A phenylalanine in a loop between two helices is the most distinctive residue of this site on the DUF3263 domain-containing protein from Rhodococcus. The binder was an antibody Fv, with residues numbered sequentially along each chain rather than by an antibody scheme. All structures and binding effects here were computed, and however plausible they look, none was measured.

Target sequence: MTHDEHSMLAFAMKWLPYGGGDEQMLPEFGLVPSAFYQRLQTMLISRAFLGIEFATRQQLLEQCAVKLSSPAEPIRRKRKGAQIA

Starting design: VH: DVQLQESGPSLVKPSQTLSLTCSVTGDSITLNEWSWIRKFPGNRLEYMGYVSPSGSTYYNPSLKSRISITRDTSKNQYYLDLNSVTTEDTATYYCANLFLDYWGQGTLVTVSA VL: DIVLTQSPATLSVTPGNSVSLSCRASQSVKGFLHWYQQKSHESPRLLIKYATTLESGIPSRFSGSGSGTDFTLSINSVETEDFGMYFCQQSKKESFTFGGGTKLEIK

A model of the two together, with the target as the first chain:
């Protein structure tokens, strides 16, 4: 795992409890959030050992999926009781 | 390319320990988590557990601590030991990585008196 | 444990027709649902990861959809090489579980 990959993973773990550090990604990494989350997702689904807990890996993957799938979807129709995310 | 190959006995008697080896080529076993899975007659798949690069393990509670997954990094191999087997442990045993995208070919182990 | 229920148990299809296979989870697995194909005397082969992502090398006639508890594997224009068993598997928890499978067979 490269120095940049270590830094991205550490950053993502730091901001995970706060909904992500989207506004800090351009200043710190030169990446817009979509590029950051795409690279993070690729790292997390790789076969390489990352040294993080299983539950944390799953939480980060969930965050990536949310951030990459619908960041600009202000009105999202959900069916009560039929849709569990 | 990562390749996994199971080896071990095809017949084990009840109450004995089932011992299998997975030989990994094309990658170092110190770089990934490595799994055992089994398929029973009737096509039921059961995840058995994994060993991590640090040597820590996860075991399926259904195996009631009968299971041990260990490794030998100098041989690039990891192992399954399943103690006190019964005929209900008859299955095809697979080695795989944690994310189950690389699988060995599988080895049928029959437990019979 | 998270139980995965697959339906139907057997699906007979004429090559060229399209089919859908269902997997339902006993509790939400969010997007941590994967699909495998297993032909006779072969190891399982990953088709779809994380509900919707096609694994490299898998034909584009395979697709996955769903999240939470209800998931679908779709095969557009079934080919003769597609017959065999299909399993879903969840990785939401370390206690990975598999569905009981759907057998896809020639009609």
């Amino acid at each position: 795992m490269t120095h940049d990959e270590h830094s991205m993973l550490a950053f993502a773990m730091k901001w995970l409890p706060y909904g992500g550090g989207d506004e800090q990604m351009l200043p710190e990494f030169g990446l817009v959030p979509s590029a950051f989350y795409q690279r993070l997702q690729t790292m997390l689904i790789s076969r390489a050992f990352l040294g993080i807990e299983f539950a944390t890996r799953q939480q980060l993957l969930e965050q990536c999926a949310v951030k990459l799938s619908s960041p600009a979807e202000p009105i999202r129709r959900k069916r009560k009781g039929a849709q569990i995310a | 390319d990562v390749q996994l190959q199971e080896s071990g006995p095809s017949l084990v008697k009840p109450s004995q320990t089932l011992s299998l080896t997975c030989s990994v080529t094309g990658d170092s076993i110190t770089l990934n988590e490595w799994s055992w899975i089994r398929k029973f007659p009737g096509n039921r798949l059961e995840y058995m557990g994994y060993v991590s690069p640090s040597g820590s393990t996860y075991y399926n509670p259904s195996l009631k601590s009968r299971i041990s997954i260990t490794r030998d990094t100098s041989k690039n191999q990891y192992y399954l030991d399943l103690n006190s087997v019964t005929t209900e442990d008859t299955a095809t045993y697979y080695c795989a990585n944690l994310f189950l995208d690389y699988w060995g070919q599988g080895t049928l182990v029959t437990v019979s008196a | 444990d998270i139980v995965l229920t697959q339906s139907p148990a057997t699906l007979s299809v004429t090559p060229g027709n399209s089919v859908s296979l269902s997997c339902r989870a006993s509790q939400s697995v969010k997007g941590f649902l994967h699909w495998y194909q297993q032909k006779s005397h072969e190891s399982p082969r990953l088709l779809i990861k994380y509900a919707t992502t096609l694994e490299s090398g898998i034909p584009s006639r395979f697709s996955g959809s769903g999240s939470g508890t209800d998931f679908t594997l779709s095969i557009n224009s079934v080919e003769t090489e597609d017959f065999g068993m299909y399993f879903c598997q969840q990785s939401k928890k370390e206690s990975f579980t598999f569905g009981g499978g759907t057998k896809l067979e020639i009609k």

That phenylalanine was target F49, in the loop from R47 to E53. One helix ended just before the loop with I45 and S46, and the next carried F54, R57, Q58, L61, E62 and A65.

At the start, VH P53 lay against target F49, VH Y102 against target R47 and VH F99 against target R57. VL covered the helices. Its Y50 touched target I45 and L61, its F32 touched target Q58, L61 and E62, and its E94 and F96 met target F54. VL K30 formed a salt bridge with target E62, and the backbone of VL S91 hydrogen-bonded to target Q58.

Round 1 made the change VH F99->L in CDR-H3, and the modelled interaction got stronger. The leucine kept the contact with target R57 and added target A48. The pose shifted as well: VH W34 reached target F49, VH L98 reached target F54, VH Y102 left target R47, and VH E33 came close to the like-charged target E53. A smaller hydrophobic side chain may have let VH settle more snugly. This became the best design so far.

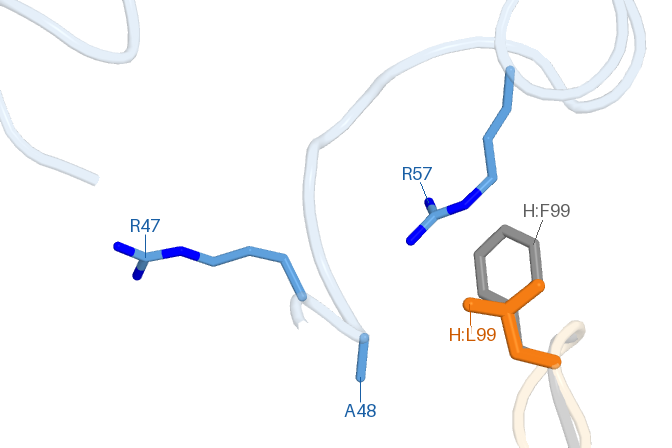
VH F99->L near target R47, A48 and R57, with the old binder laid onto the new pose; the old side chain is gray, the new one orange and target residues blue. The close-ups each come from a single predicted structure, whose polar contacts are dashed; the discussion ignores those that don't recur across predictions.

Round 2 combined VH L99->E with VH Y102->M and left the modelled interaction much weaker. The glutamate formed a salt bridge with target R57 but lost target A48. The methionine held no steady contact, whereas the tyrosine had been resting on target A48 and F49. VH N97 and L98 also left target F49 and F54, respectively. New hydrogen bonds to target G51 and E53 and the salt bridge apparently could not replace this nonpolar packing, though neither change could be blamed alone. Both were dropped.

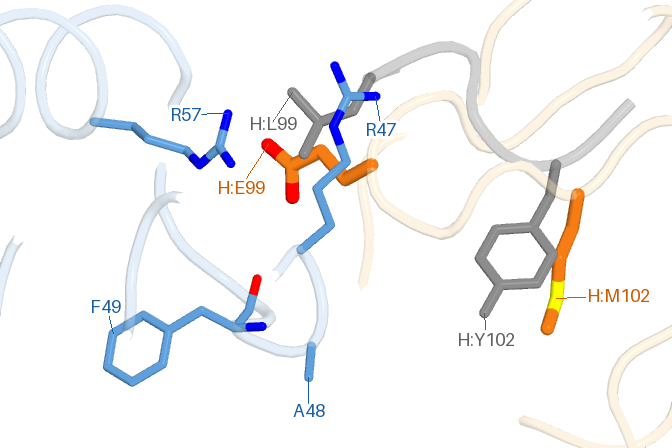
VH L99->E and VH Y102->M with target R47, A48, F49 and R57.

With VL Y50->R in round 3, the modelled interaction weakened sharply. The tyrosine, in CDR-L2, had bridged target I45 and L61, and the variant could not be placed reliably on the target. A flexible, charged arginine was probably a poor substitute for a ring against these aliphatic side chains. The tyrosine stayed.

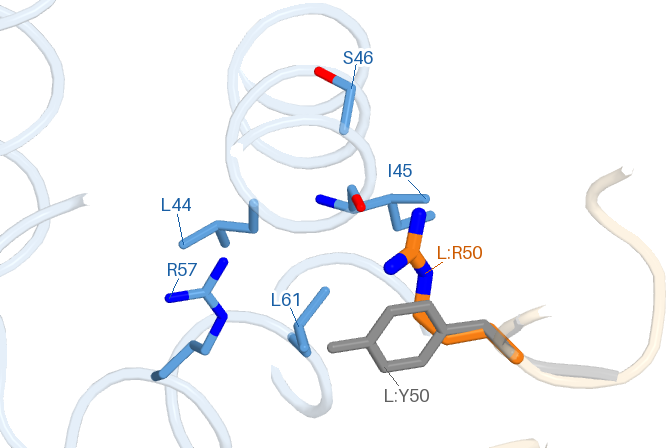
VL Y50->R, laid onto the earlier design's pose, with target I45, R57 and L61.

Round 4 tried VL K92->R in CDR-L3, and the modelled interaction stayed about the same. The lysine had formed a salt bridge with target E62, and so did the arginine. Either positive side chain seemed to serve, and the lysine was retained.

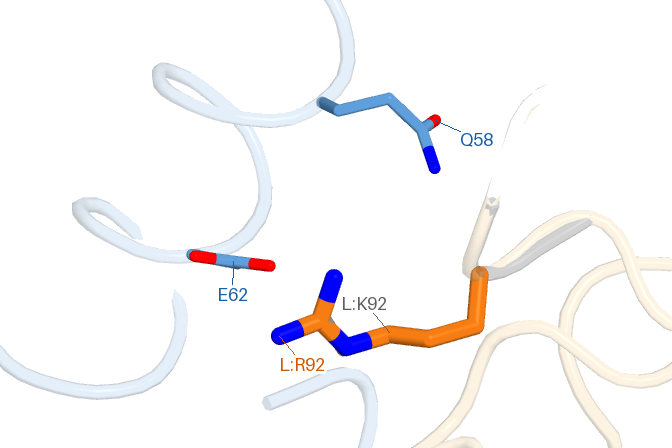
VL K92->R beside target Q58 and E62, with the old binder laid onto the new pose.

VH D101->G, in round 5, made little difference to the modelled interaction. The aspartate, in CDR-H3, had only grazed target A48, and the glycine had no lasting contact. Elsewhere, VH D27 met target F49 as VH W34 and N97 left it, and hydrogen bonds formed to target G51 and E53. These shifts may have cancelled out. The change was not kept.

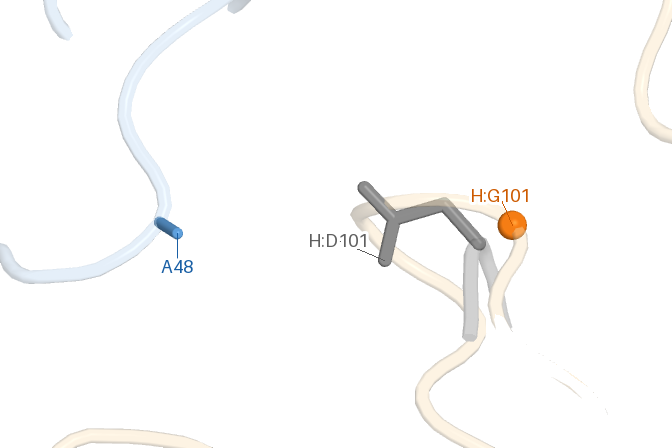
VH D101->G next to target A48.

Round 6 tested VL Y50->G, which made the modelled interaction far weaker. Glycine left no side chain to cover target I45 and L61, and no dependable pose emerged. Since removing the ring was as damaging as replacing it with arginine, the tyrosine's own packing was probably what mattered. It remained in place.

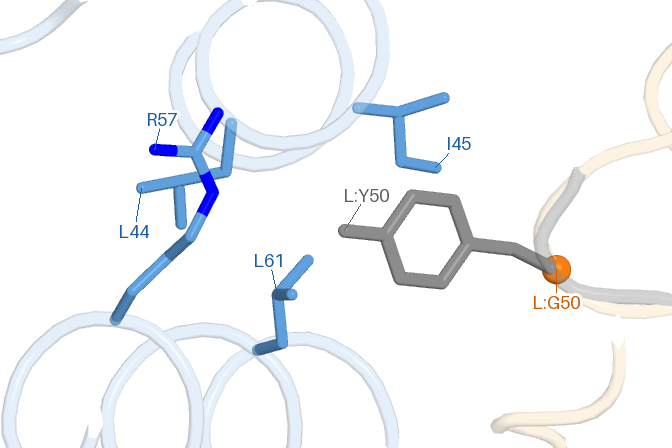
VL Y50->G, laid onto the earlier design's pose, with target I45, R57 and L61.

In round 7, VL F32->M in CDR-L1 weakened the modelled interaction. The phenylalanine had spanned target Q58, L61 and E62, while the methionine reached only Q58 and L61. VL K49 also lost its hydrogen bond to the backbone of target I45. Methionine is hydrophobic too, but it probably covered this face of the helix less well than a flat, rigid ring. The change was discarded.

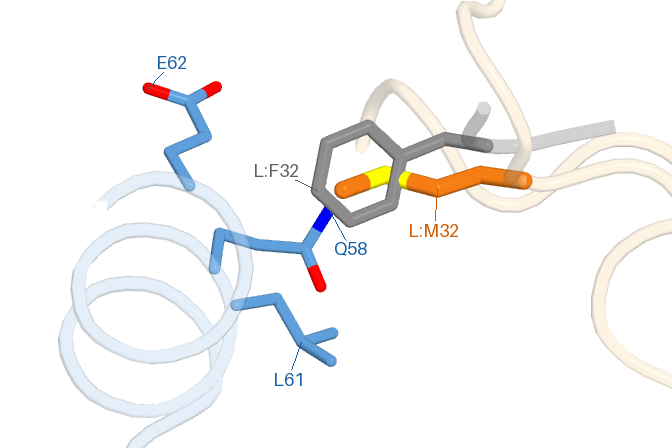
VL F32->M against target Q58, L61 and E62.

Round 8 paired VH S54->G with VL F32->L, and the modelled interaction became much weaker. The serine, in CDR-H2, had just brushed target E53, while the phenylalanine had lain across target Q58, L61 and E62. The variant had no trustworthy pose to inspect. Losing the ring was the likelier cause, given its broader contact, but this round could not separate the changes. Neither was kept.

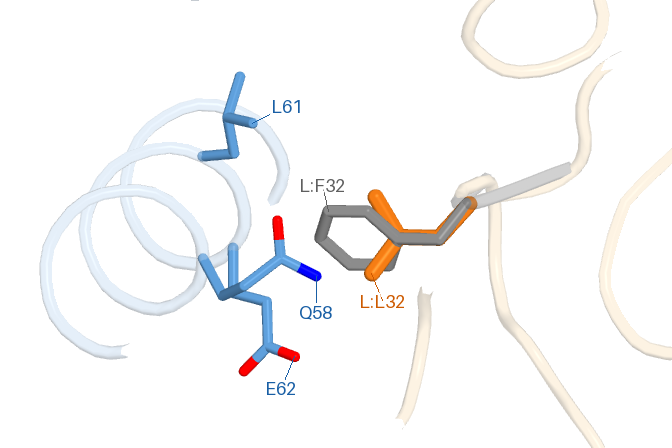
VL F32->L, laid onto the earlier design's pose, with target Q58, L61 and E62.

VH E33->Q and VL F32->N came together in round 9, and the modelled interaction weakened greatly. The glutamine removed a negative charge in CDR-H1 that had sat near target E53, and the asparagine put a small polar group where the ring had covered target L61. The complex could not be modelled with confidence, so any benefit of easing the repulsion was hidden. Both changes were set aside.

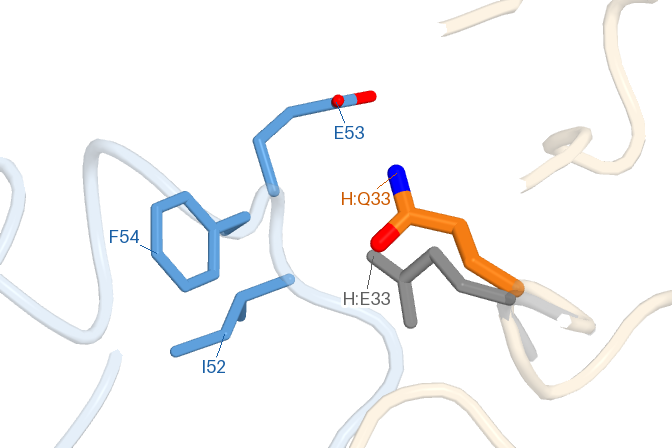
VH E33->Q, laid onto the earlier design's pose, with target I52, E53 and F54.

Round 10 made VL F32->L alone and gave a far weaker modelled interaction, again without a reliable pose. This change was therefore enough to account for round 8. Hydrophobicity alone did not seem sufficient here: the shorter, branched leucine presumably could not lie across target Q58, L61 and E62 as the ring did. The phenylalanine stayed.

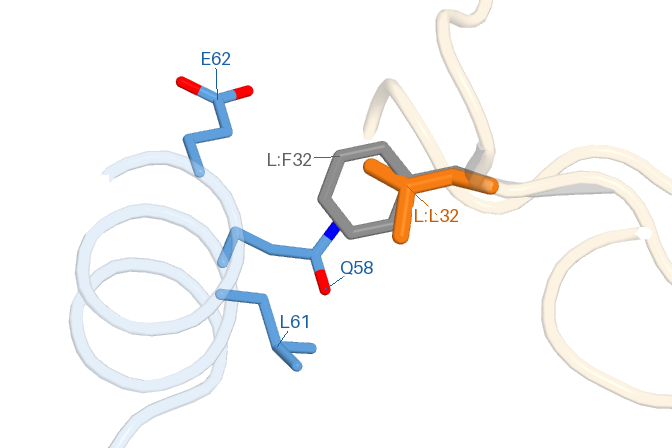
VL F32->L on the earlier design's pose, beside target Q58, L61 and E62.

Round 11 introduced VL T53->D and VL K92->D, and the modelled interaction got weaker. In CDR-L2, the aspartate touched target I45 as the threonine had, but brought a charge to a nonpolar neighbour. At VL 92, the salt bridge with target E62 gave way to two negative charges close together. That reversal was a plausible cause, although either change could have contributed. Neither was adopted.

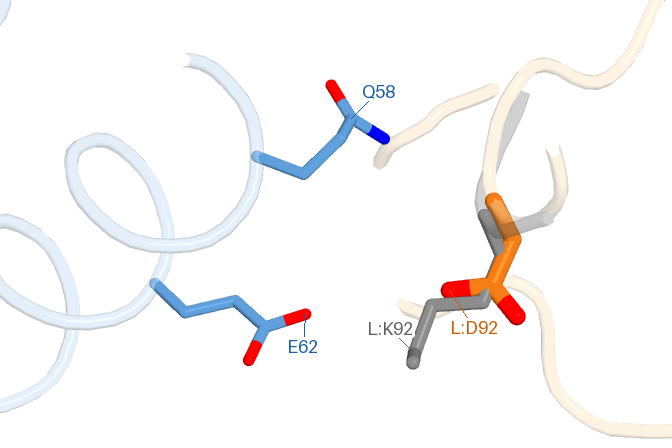
VL K92->D near target Q58 and E62.

After VH E33->F in round 12, the modelled interaction was much weaker. The glutamate's closeness to target E53 had looked unfavourable, yet replacing it left no convincing pose. The earlier contacts did not explain this; the ring may simply have been too bulky. The glutamate was retained.

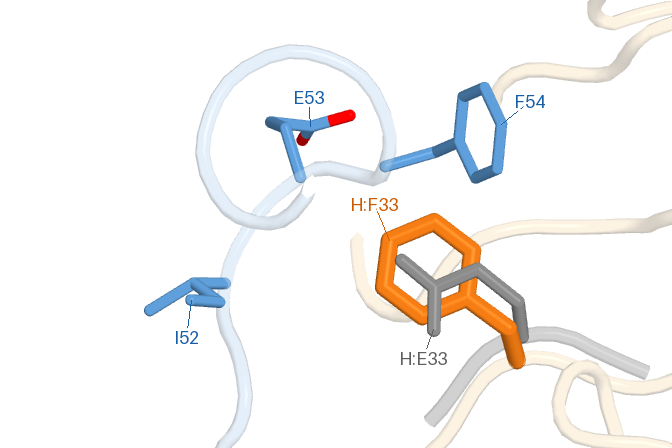
VH E33->F, laid onto the earlier design's pose, with target I52, E53 and F54.

Round 13 joined VH L99->I to VL F32->M, and the result was a weaker modelled interaction. The isoleucine kept target A48 but lost target R57. The methionine this time touched target Q58, L61 and E62, as the ring had, suggesting that reaching the same residues did not guarantee the same fit. Because VL F32->M had weakened the prediction by itself, the isoleucine's effect remained unclear. Both were dropped.

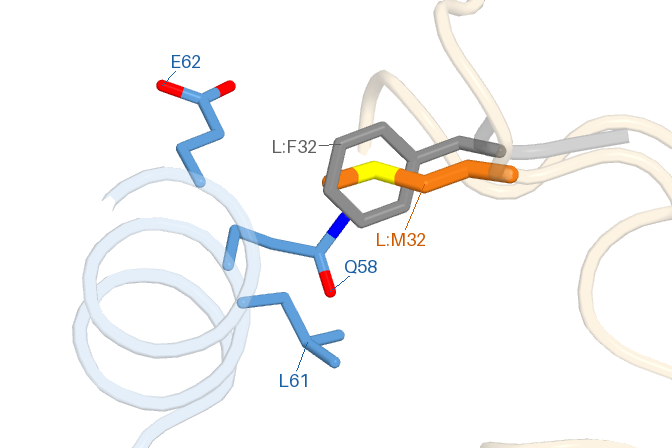
VL F32->M with target Q58, L61 and E62.

In round 14, VH P53->I in CDR-H2 strengthened the modelled interaction. The proline no longer had a steady contact in the best design so far, whereas the isoleucine lay along target G51, I52 and E53. VH E33 also came to rest against target E53, and the backbone of VH S54 hydrogen-bonded to that residue. The branched side chain probably filled unused space along the target loop, and removing proline may have helped the backbone adjust. The change was carried forward.

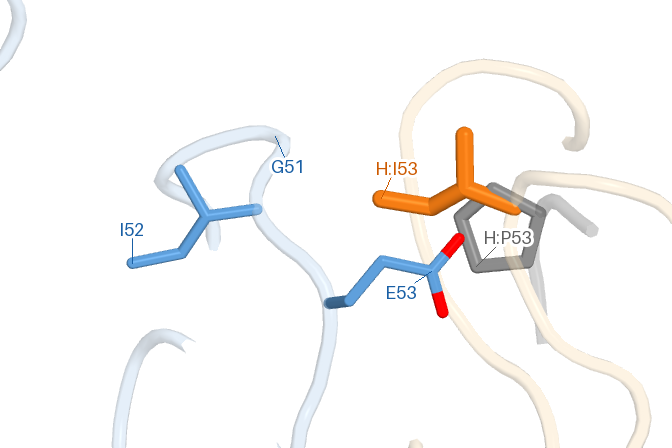
VH P53->I along target G51, I52 and E53.

Round 15 tried VH Y50->N, also in CDR-H2, and the modelled interaction was essentially unchanged. The tyrosine had only skimmed target F54, and the asparagine made no persistent contact. VL K30 picked up target A85, with no evident benefit. This ring seemed to contribute little, and the best design so far stood.

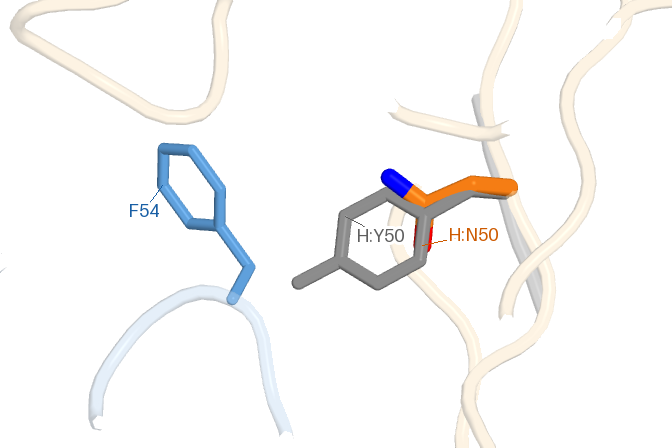
VH Y50->N near target F54.

Round 16 brought in VH S52->R and VL G31->F, and the modelled interaction grew stronger. In CDR-H2, the serine had scarcely reached target E53, while the arginine lay against it. Their charges were complementary, although no salt bridge was seen. In CDR-L1, the glycine had made no steady contact, and the new ring covered target L61 and A65, extending the nonpolar packing along the helix. Either or both could have produced the gain, and both entered the best design so far.

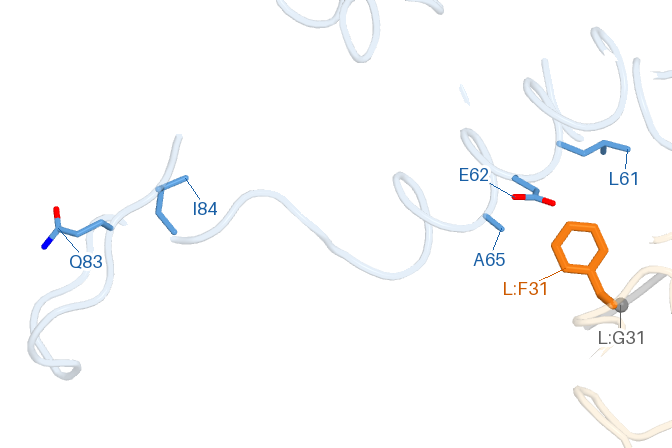
VL G31->F with target L61, E62 and A65.

VH N32->H, in round 17, left the modelled interaction about where it was. Asparagine and histidine each touched target F49 from CDR-H1, so the imidazole ring seemed to add nothing useful. The asparagine stayed.

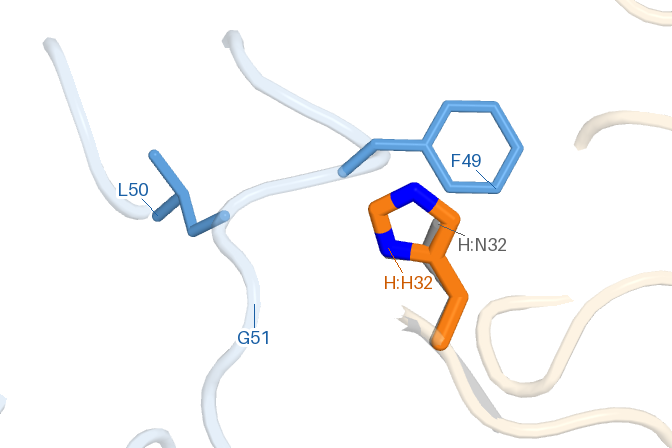
VH N32->H beside target F49, L50 and G51.

Round 18 combined VH L98->Y with VL S91->T, and the modelled interaction fell off sharply. The leucine had sat firmly against target F54, which the larger tyrosine only grazed. The threonine preserved the backbone hydrogen bond to target Q58. VH V2 left target F49 and VH E33 left target E53, while VL K30 gained packing against target E62. A poorly fitting tyrosine may have displaced VH, but the threonine's extra methyl group could also have interfered. Neither change was kept.

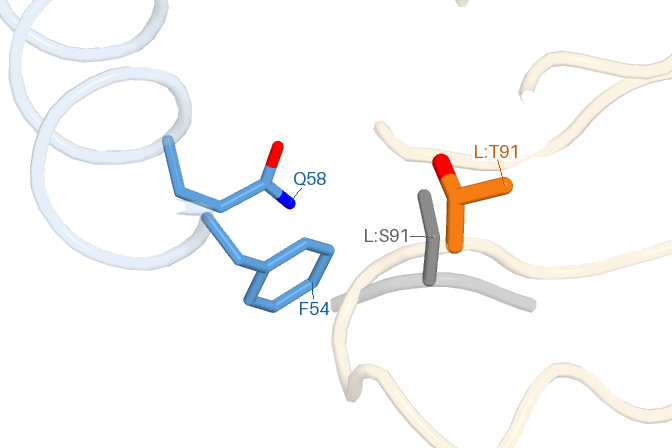
VL S91->T with target F54 and Q58.

The best design overall was the one from round 16, carrying VH S52->R, VH P53->I, VH F99->L and VL G31->F. Its modelled interaction was far stronger than that of the starting design, and its interface was predicted with confidence.

Final design: VH: DVQLQESGPSLVKPSQTLSLTCSVTGDSITLNEWSWIRKFPGNRLEYMGYVRISGSTYYNPSLKSRISITRDTSKNQYYLDLNSVTTEDTATYYCANLLLDYWGQGTLVTVSA VL: DIVLTQSPATLSVTPGNSVSLSCRASQSVKFFLHWYQQKSHESPRLLIKYATTLESGIPSRFSGSGSGTDFTLSINSVETEDFGMYFCQQSKKESFTFGGGTKLEIK

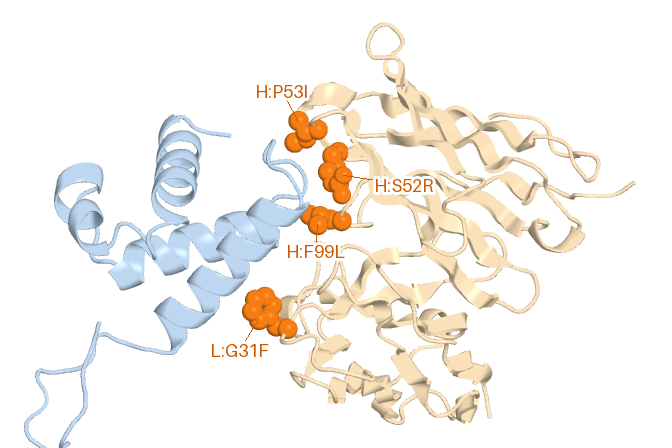
The whole final complex, with the target in pale blue, the binder in pale orange and side chains that differ from the start as orange spheres.

Against this target, the predictions favoured aromatic rings over the helices: tyrosine at VL 50 across target I45 and L61, and phenylalanine at VL 32 across target Q58, L61 and E62. Every replacement tried at these positions weakened the modelled interaction. Along the target loop and the start of the next helix, they favoured medium-sized aliphatic side chains, with isoleucine at VH 53 against target G51 to E53 and leucine at VH 99 against target A48 and R57. The best model also had VH L98 and VL F96 on target F54, and surrounded target F49 with VH V2, N32, W34, N97 and Y102.

The target's acidic residues were matched by positive side chains: lysine at VL 30 and lysine or arginine at VL 92 for target E62. Arginine at VH 52 for target E53 and phenylalanine at VL 31 for target L61 and A65 were favoured as a pair. The predictions argued against a bulky ring at VH 33 and, less firmly because other changes came with them, against an acid at VL 92, tyrosine at VH 98, or trading nonpolar packing in CDR-H3 for a salt bridge to target R57.